A glutamine on one strand of the target, a beta-galactosidase from Streptococcus (possibly a single domain of it), lay where a helix and a strand of the starting minibinder came together. Every structure and outcome here came from computation, and no affinity was measured.

Target sequence: MIVTQLQDVGHYRGLHPYLDQAIDFLLTQDMSSLGSGQYLINEDKVFCFVQENQLNQELDERFEYHERYADIHLLLAGQELVRYGQIVEEVVQDYDETNDIGFVRCHLTTPIHLTEGSLAIFLPNEPHQPNLYDQAGESVRKCVVKVLMY

Starting binder, 84 residues: GLSEEELERIREVIVEVLRENPDARMLELTRLINERLRERGIENVEVFYQFQPGDPDLRAMVKSGDFEKEYEIDGDELYPLPNR

Here is the predicted structure of the unmutated complex.
Amino acid sequence: MIVTQLQDVGHYRGLHPYLDQAIDFLLTQDMSSLGSGQYLINEDKVFCFVQENQLNQELDERFEYHERYADIHLLLAGQELVRYGQIVEEVVQDYDETNDIGFVRCHLTTPIHLTEGSLAIFLPNEPHQPNLYDQAGESVRKCVVKVLMY
Amino acid sequence: GLSEEELERIREVIVEVLRENPDARMLELTRLINERLRERGIENVEVFYQFQPGDPDLRAMVKSGDFEKEYEIDGDELYPLPNR
Repeated sequence: MIVTQLQDVGHYRGLHPYLDQAIDFLLTQDMSSLGSGQYLINEDKVFCFVQENQLNQELDERFEYHERYADIHLLLAGQELVRYGQIVEEVVQDYDETNDIGFVRCHLTTPIHLTEGSLAIFLPNEPHQPNLYDQAGESVRKCVVKVLMY
Repeated sequence: GLSEEELERIREVIVEVLRENPDARMLELTRLINERLRERGIENVEVFYQFQPGDPDLRAMVKSGDFEKEYEIDGDELYPLPNR
């Protein structure tokens, strides 16, 4: 996983062609001007959604993971805690191929604090638990970019 | 905003599309829902069928101008969210 600022995300070009497309979009689009919705960057290979989310006050045991898409979580407003799951303990919900999502419990975790202009990238099979309250506001505005890797 | 009657019509379209397309993915469902809304003359409304991070359930966000209403999805049924 990668944690960085929007202005620095260009340093991570060269990992995958579709990730490069996502990075280029984030660097050229005025992200603060986008309304809530879904946006196609390259059809189903690179797309994003802009959302306003209520943050979860209680920790969930479940970490989500994907097998095909990478996630980029860019915060547009507010402050969010995301946990990275370093070691999978057990499967909690089996992988759903249609929605490219499964859930695991993790033994060892790393907290990631995101504020406006911060982002985190989770590659396929990197468990993460986003949308957590981080001792600031109860809601955030964010962009999640989905990048087809496999 | 949208009237209760308009929201109920939109919810019915969403449920129909979900029932008819059990294996369709998020972007395809979004496209199919909005096509059917237009076919039925429901204008100035967009629906986004999408994940919210940290939530295992998919949600339908109904948008019209500044109006936004989210629904939880359980199979082919929709349940309105209390704070949206």

That glutamine was Gln38, and the site also took in the target's Leu40, Phe47, Phe49 and nearby polar loops. Each round altered the incumbent, the best design up to then.

Round 1 tried Gln50→Glu/Phe51→His/Leu58→Asn/Tyr79→Lys. Gln50, on the binder's first strand, had hydrogen-bonded to target Gln38. In the following loop, Phe51 had made a backbone hydrogen bond to target Gln51 and rested on target Asn99 and Ile101, while Leu58 grazed Asn99. Tyr79 had no lasting contact. Put simply, the set was predicted to make the binder stick far less tightly. No reliable pose emerged, and this round could not single out a cause.

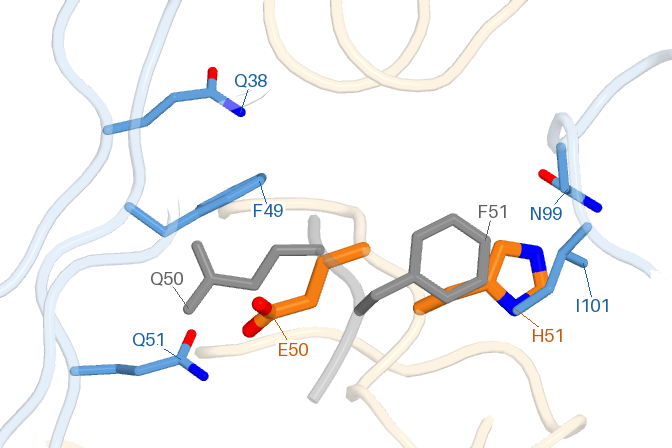
Phe51→His and Gln50→Glu near target Gln38, Gln51 and Asn99, with old side chains gray, new ones orange and target residues blue. The close-ups each come from a single predicted structure, whose polar contacts are dashed; some don't hold up in repeat predictions, and the text doesn't count them.

Round 2 made the loop replacements Ala24→Leu/Gln52→Leu. Ala24 had brushed target Thr98, and Gln52 target Gln51 and Asn53. Given these, the variant was expected to fall far short of the incumbent. It could not be placed with confidence. Leucine may have suited these polar surroundings poorly, but such light contacts explained little.

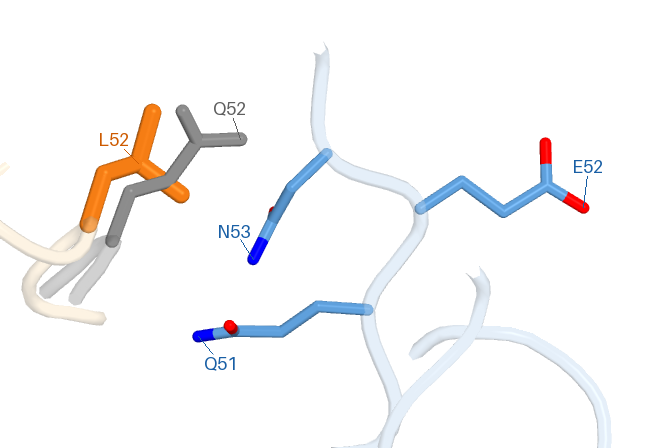
Gln52→Leu beside target Gln51, Glu52 and Asn53.

Round 3 took Gln50→Glu alone, at the strand position hydrogen-bonded to target Gln38. For this binder, the replacement greatly hindered predicted binding, leaving no dependable pose. Glutamate keeps glutamine's shape but cannot donate a hydrogen bond, and its charge was probably costly within the interface. This replacement could have sufficed to sink round 1.

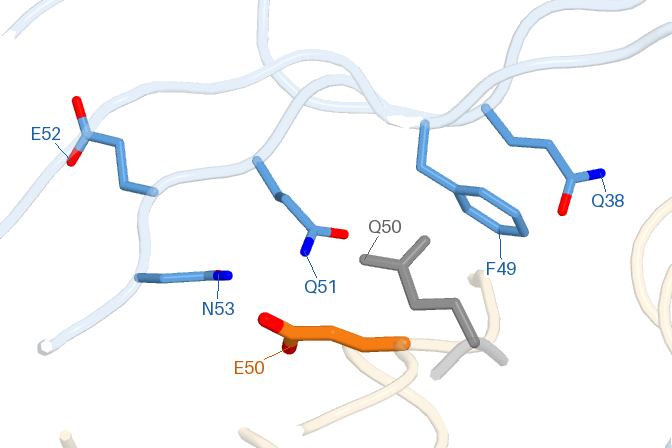
Gln50→Glu with target Gln38, Phe49 and Gln51.

Round 4 combined Leu27→Lys/Phe51→Ser/Pro56→Asp/Met61→Ala. Leu27, on the binder's second helix, had lain against target Leu40, Asp44 and Phe47. Loop residues Phe51 and Pro56 had covered target Asn99 and Ile101, and Arg62 and Phe103, respectively. Met61, on the second strand, had met target Ser36. Carrying these, the binder formed a far weaker modelled interaction than the incumbent. Its pose was uncertain, plausibly because so much nonpolar surface went at once.

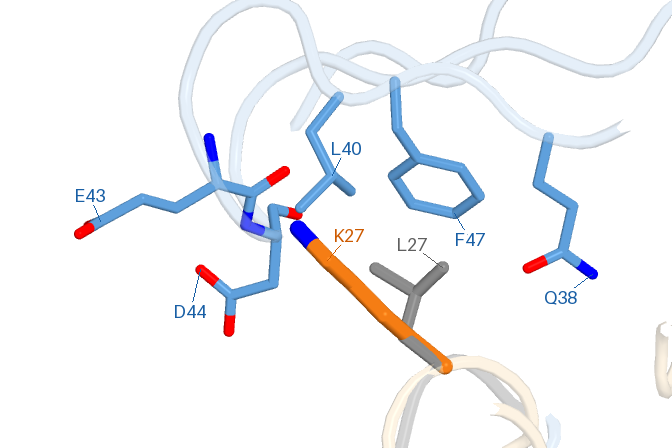
Leu27→Lys, laid onto the earlier design's pose, near target Leu40, Asp44 and Phe47.

Round 5 tested Tyr49→Val on the binder's first strand, where tyrosine had made a backbone hydrogen bond to target Gln38. The replacement was predicted to make the binder stick more tightly, and the variant became the incumbent. Valine kept that bond, and binder Arg25 gained one to the backbone of target Thr98. Valine's preference for strands may have steadied this segment.

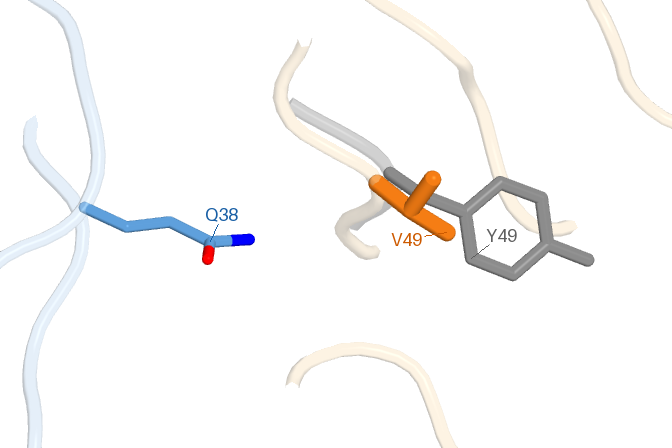
Tyr49→Val opposite target Gln38.

Round 6 paired Phe51→His/Met61→Leu. Phe51 had touched target Gln51, Asn99 and Ile101, and Met61 target Ser36. The variant was expected to surpass the incumbent, and both replacements were carried forward. His51 kept the backbone bond to target Gln51 but lay against target Phe49, while Leu61 stayed on Ser36. Binder Gln50 gained hydrogen bonds to target Gln51 and the Gly37 backbone, although Arg25 lost its new one. A smaller, more polar ring may have seated better, but neither replacement was tested alone.

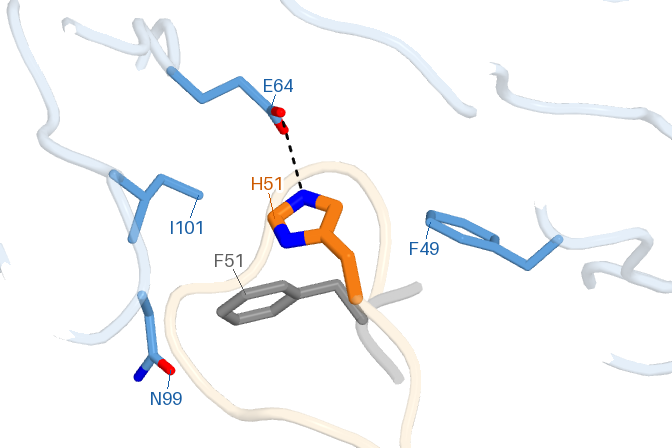
Phe51→His among target Phe49, Glu64, Asn99 and Ile101.

Round 7 introduced Glu68→Met on the binder's third strand, where glutamate had only skimmed target Ser36. The replacement hindered computed binding. Methionine made equally little contact, while binder Gln50 lost its recently gained bonds and His51 left target Phe49. Despite small gains elsewhere, the cost seemed to lie in this indirect loosening.

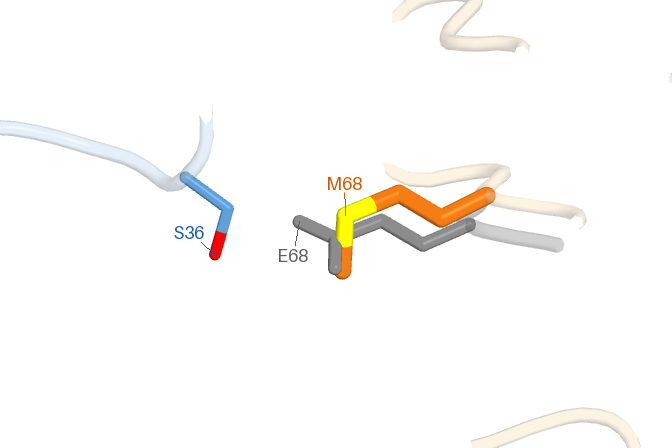
Glu68→Met near target Ser36.

Round 8 brought Asp23→Ala/Leu27→Arg/Phe48→Leu/Gly54→Ala. Loop residue Asp23 had grazed target Thr98, and Leu27 had rested on target Gln38, Leu40, Asp44 and Phe47. Phe48, on the first strand, had covered target Gly37 and Gln38, and loop residue Gly54 had bonded through its backbone to target Glu64. The predicted interaction was far weaker than the incumbent's, with no trustworthy pose. As in round 4, a positive charge at binder position 27 may have suited the largely hydrophobic patch badly, though it was never isolated.

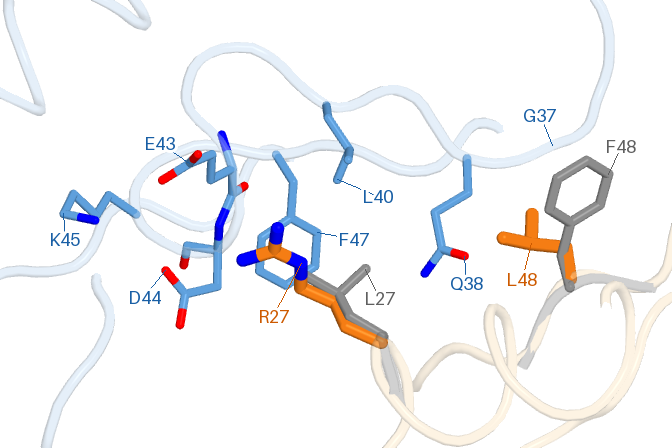
Leu27→Arg and Phe48→Leu, laid onto the earlier design's pose, by target Gln38, Leu40 and Phe47.

Round 9 tried Ala24→Arg/Phe48→Leu/Pro56→Met/Lys63→Met. Ala24 had brushed target Thr98, Phe48 had covered target Gly37 and Gln38, and Pro56 had met target Gln93 and Phe103. Lys63, on the second strand, had hydrogen-bonded to the target's Ser36 backbone. Put simply, the binder was predicted to stick much less tightly. The pose moved, with Arg24 making a backbone bond to target Asn99 and both Leu48 and Met56 touching more of the target. However, Met63 merely leaned on Ser36, and binder Met26 left target Phe47. The new contacts apparently could not repay those losses.

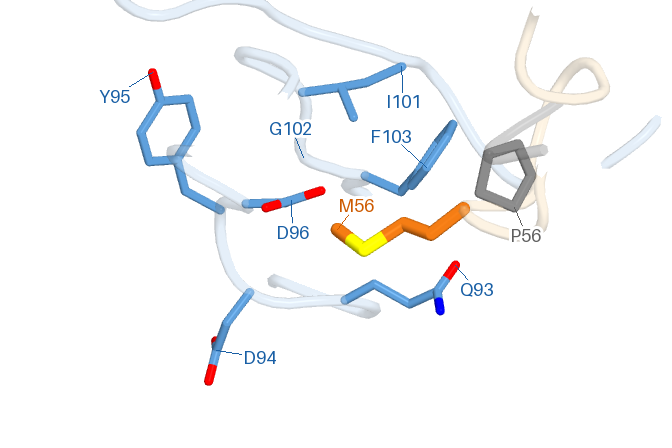
Pro56→Met near target Gln93, Asp96, Ile101 and Phe103.

Round 10 made Lys63→Arg, at the lysine bonded to the target's Ser36 backbone. Given this, the variant was expected to fall short of the incumbent. Arginine kept the bond, but binder Leu58 slipped off target Asn99. The contacts offered no clear explanation.

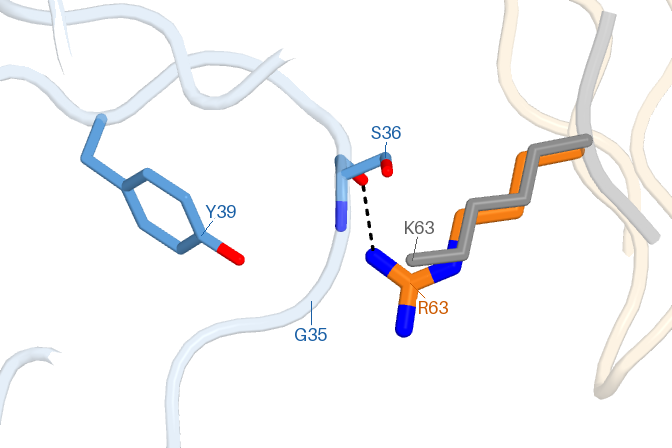
Lys63→Arg beside target Gly35, Ser36 and Tyr39.

Round 11 combined Glu43→Arg/Leu58→Asn/Arg59→Met/Glu70→Tyr. Loop residue Glu43 had no regular contact, and Leu58 had rested on target Asn99. Arg59, on the second strand, had hydrogen-bonded to target Asn53, and Glu70, on the third, had grazed target Glu52. The set helped predicted binding and passed into the new incumbent. Asn58 hydrogen-bonded to Asn99, Met59 and Tyr70 settled on target Gln51, and Tyr70 also bonded to the Glu52 backbone. Arg43 stayed clear of the target. Pairing amides and covering Gln51 plausibly helped, but the credit could not be divided.

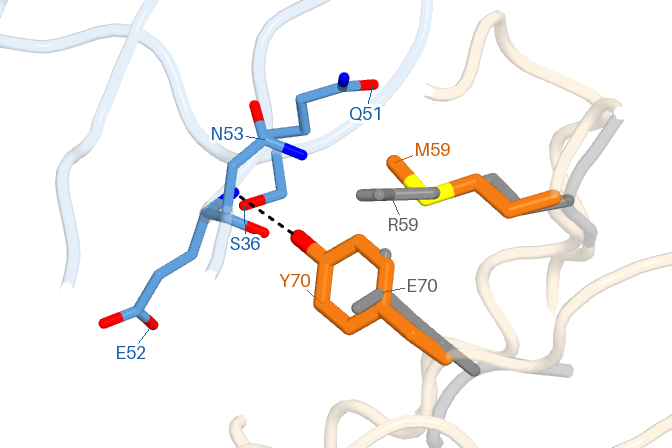
Arg59→Met and Glu70→Tyr around target Gln51, Glu52 and Asn53.

Round 12 tested Asn58→Asp/Leu61→Met, at the residues bonded to target Asn99 and resting on target Ser36, respectively. Carrying these, the binder formed a weaker modelled interaction than the incumbent. Met61 still met Ser36, but Asp58 scarcely reached Asn99, and binder Tyr70 left target Gln51. The lost amide pairing was a possible cause, though the return to methionine may also have mattered.

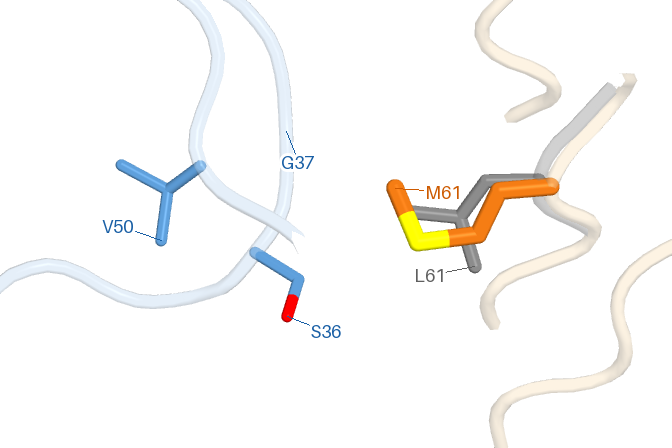
Leu61→Met by target Ser36, Gly37 and Val50.

Round 13 brought Asp23→Gln/Gln50→Tyr/His51→Lys/Glu68→Thr. Asp23 had skimmed target Thr98, and Gln50 had lain on target Gly37, Gln38 and Phe49 while bonding to Gln51. His51 had touched target Phe49 and bonded to Gln51 and Glu64, and Glu68 by then bonded to target Ser36. The binder was predicted to stick far less tightly. In a shifted pose, Lys51 formed a salt bridge with Glu64, but Tyr50 lost Gly37 and Gln38, and Thr68 lost Ser36. Binder Met26 and Leu27 also shed hydrophobic contacts, which the salt bridge seemingly could not offset.

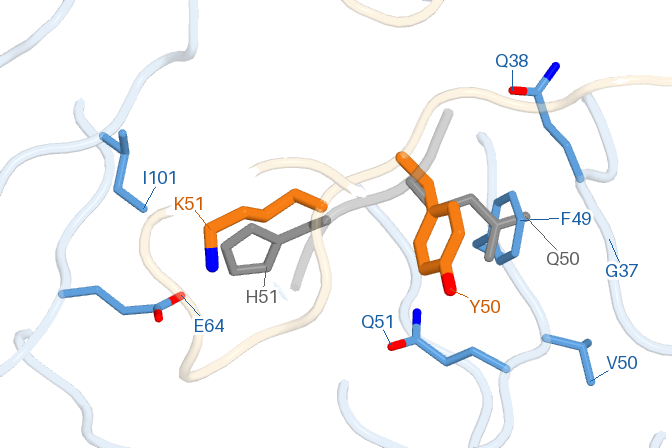
Gln50→Tyr and His51→Lys with target Gln38, Phe49, Gln51 and Glu64.

Round 14 made Met26→Ile on the binder's second helix, where methionine had lain against target Phe47 and Phe49. The variant was expected to roughly equal the incumbent, which stayed in place. Isoleucine met both rings, suggesting that either nonpolar side chain could serve. Binder Thr30 and Val49 lost their bonds to target Gln38, while other contacts formed.

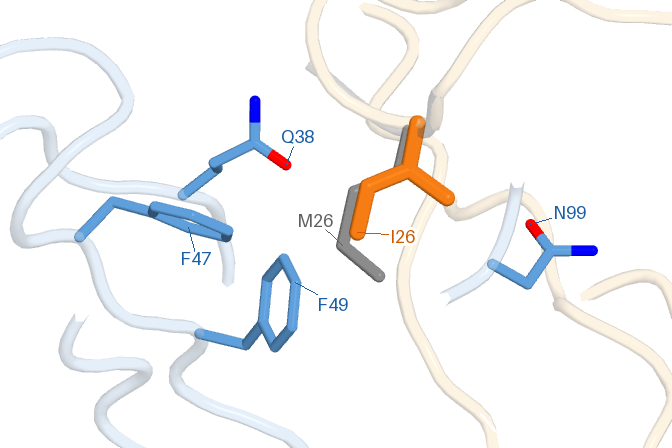
Met26→Ile against target Phe47 and Phe49.

Round 15 tried Thr30→Val on the same helix, where threonine had both pressed on and hydrogen-bonded to target Gln38. The replacement hindered computed binding. Valine hardly reached Gln38, the pose shifted, and binder Met26 left both target phenylalanines. Since the two side chains are similar in size, the hydroxyl had probably helped position the helix.

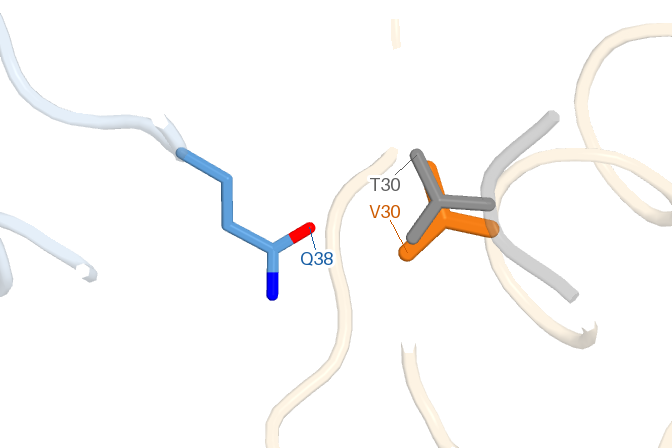
Thr30→Val next to target Gln38.

Round 16 paired the loop replacements Asp23→Lys/Asp57→Asn. Asp23 had brushed target Thr98, and Asp57 had no persistent contact. The predicted interaction was weaker than the incumbent's. Asn57 bonded to target Asn56 and Asn131, while Lys23 remained peripheral. The pose moved, costing binder Thr30 its packing on target Gln38 and Val49 its backbone bond there, which may have outweighed the gains.

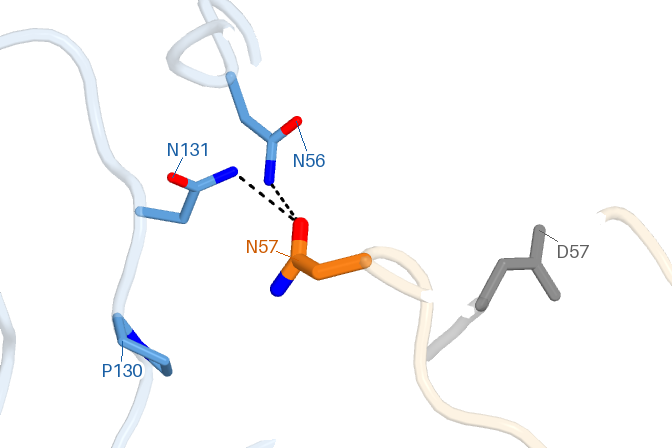
Asp57→Asn near target Asn56, Pro130 and Asn131, with the old binder laid onto the new pose.

The best design overall came from round 11 and carried Glu43→Arg/Tyr49→Val/Phe51→His/Leu58→Asn/Arg59→Met/Met61→Leu/Glu70→Tyr. It was predicted to bind far better than the start, with a confidently modelled interface.

Final binder: GLSEEELERIREVIVEVLRENPDARMLELTRLINERLRERGIRNVEVFVQHQPGDPDNMALVKSGDFEKYYEIDGDELYPLPNR

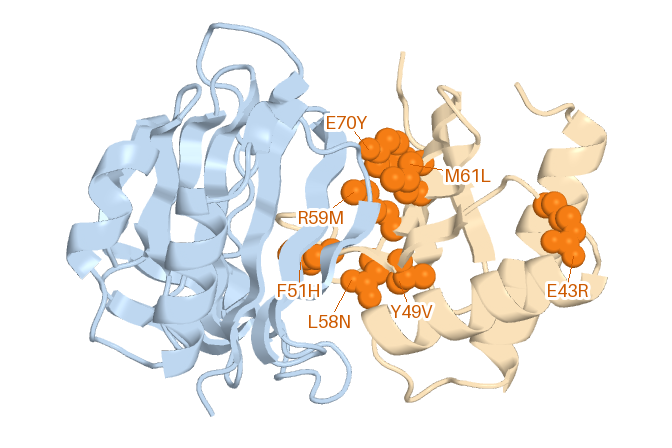
The whole final complex, with the target pale blue, the binder pale orange and side chains that differ from the start as orange spheres.

The predictions favored a binder built around target Gln38, with a hydroxyl at binder position 30, valine at 49 and a neutral glutamine at 50, flanked by Phe48. The target's Leu40, Phe47 and Phe49 appeared to want nonpolar partners: methionine or isoleucine at binder position 26 and leucine at 27. At target Ser36, binder Lys63 and Glu68 fared better than the alternatives tried. With support only from combined replacements, the predictions also favored binder His51 near target Glu64, Asn58 at Asn99, Leu61 at Ser36, and Met59 and Tyr70 over Gln51. They argued against an acid at binder position 50, probably against a charge at 27, and against new contacts gained by shifting the binder from its seat on Gln38 and the phenylalanines.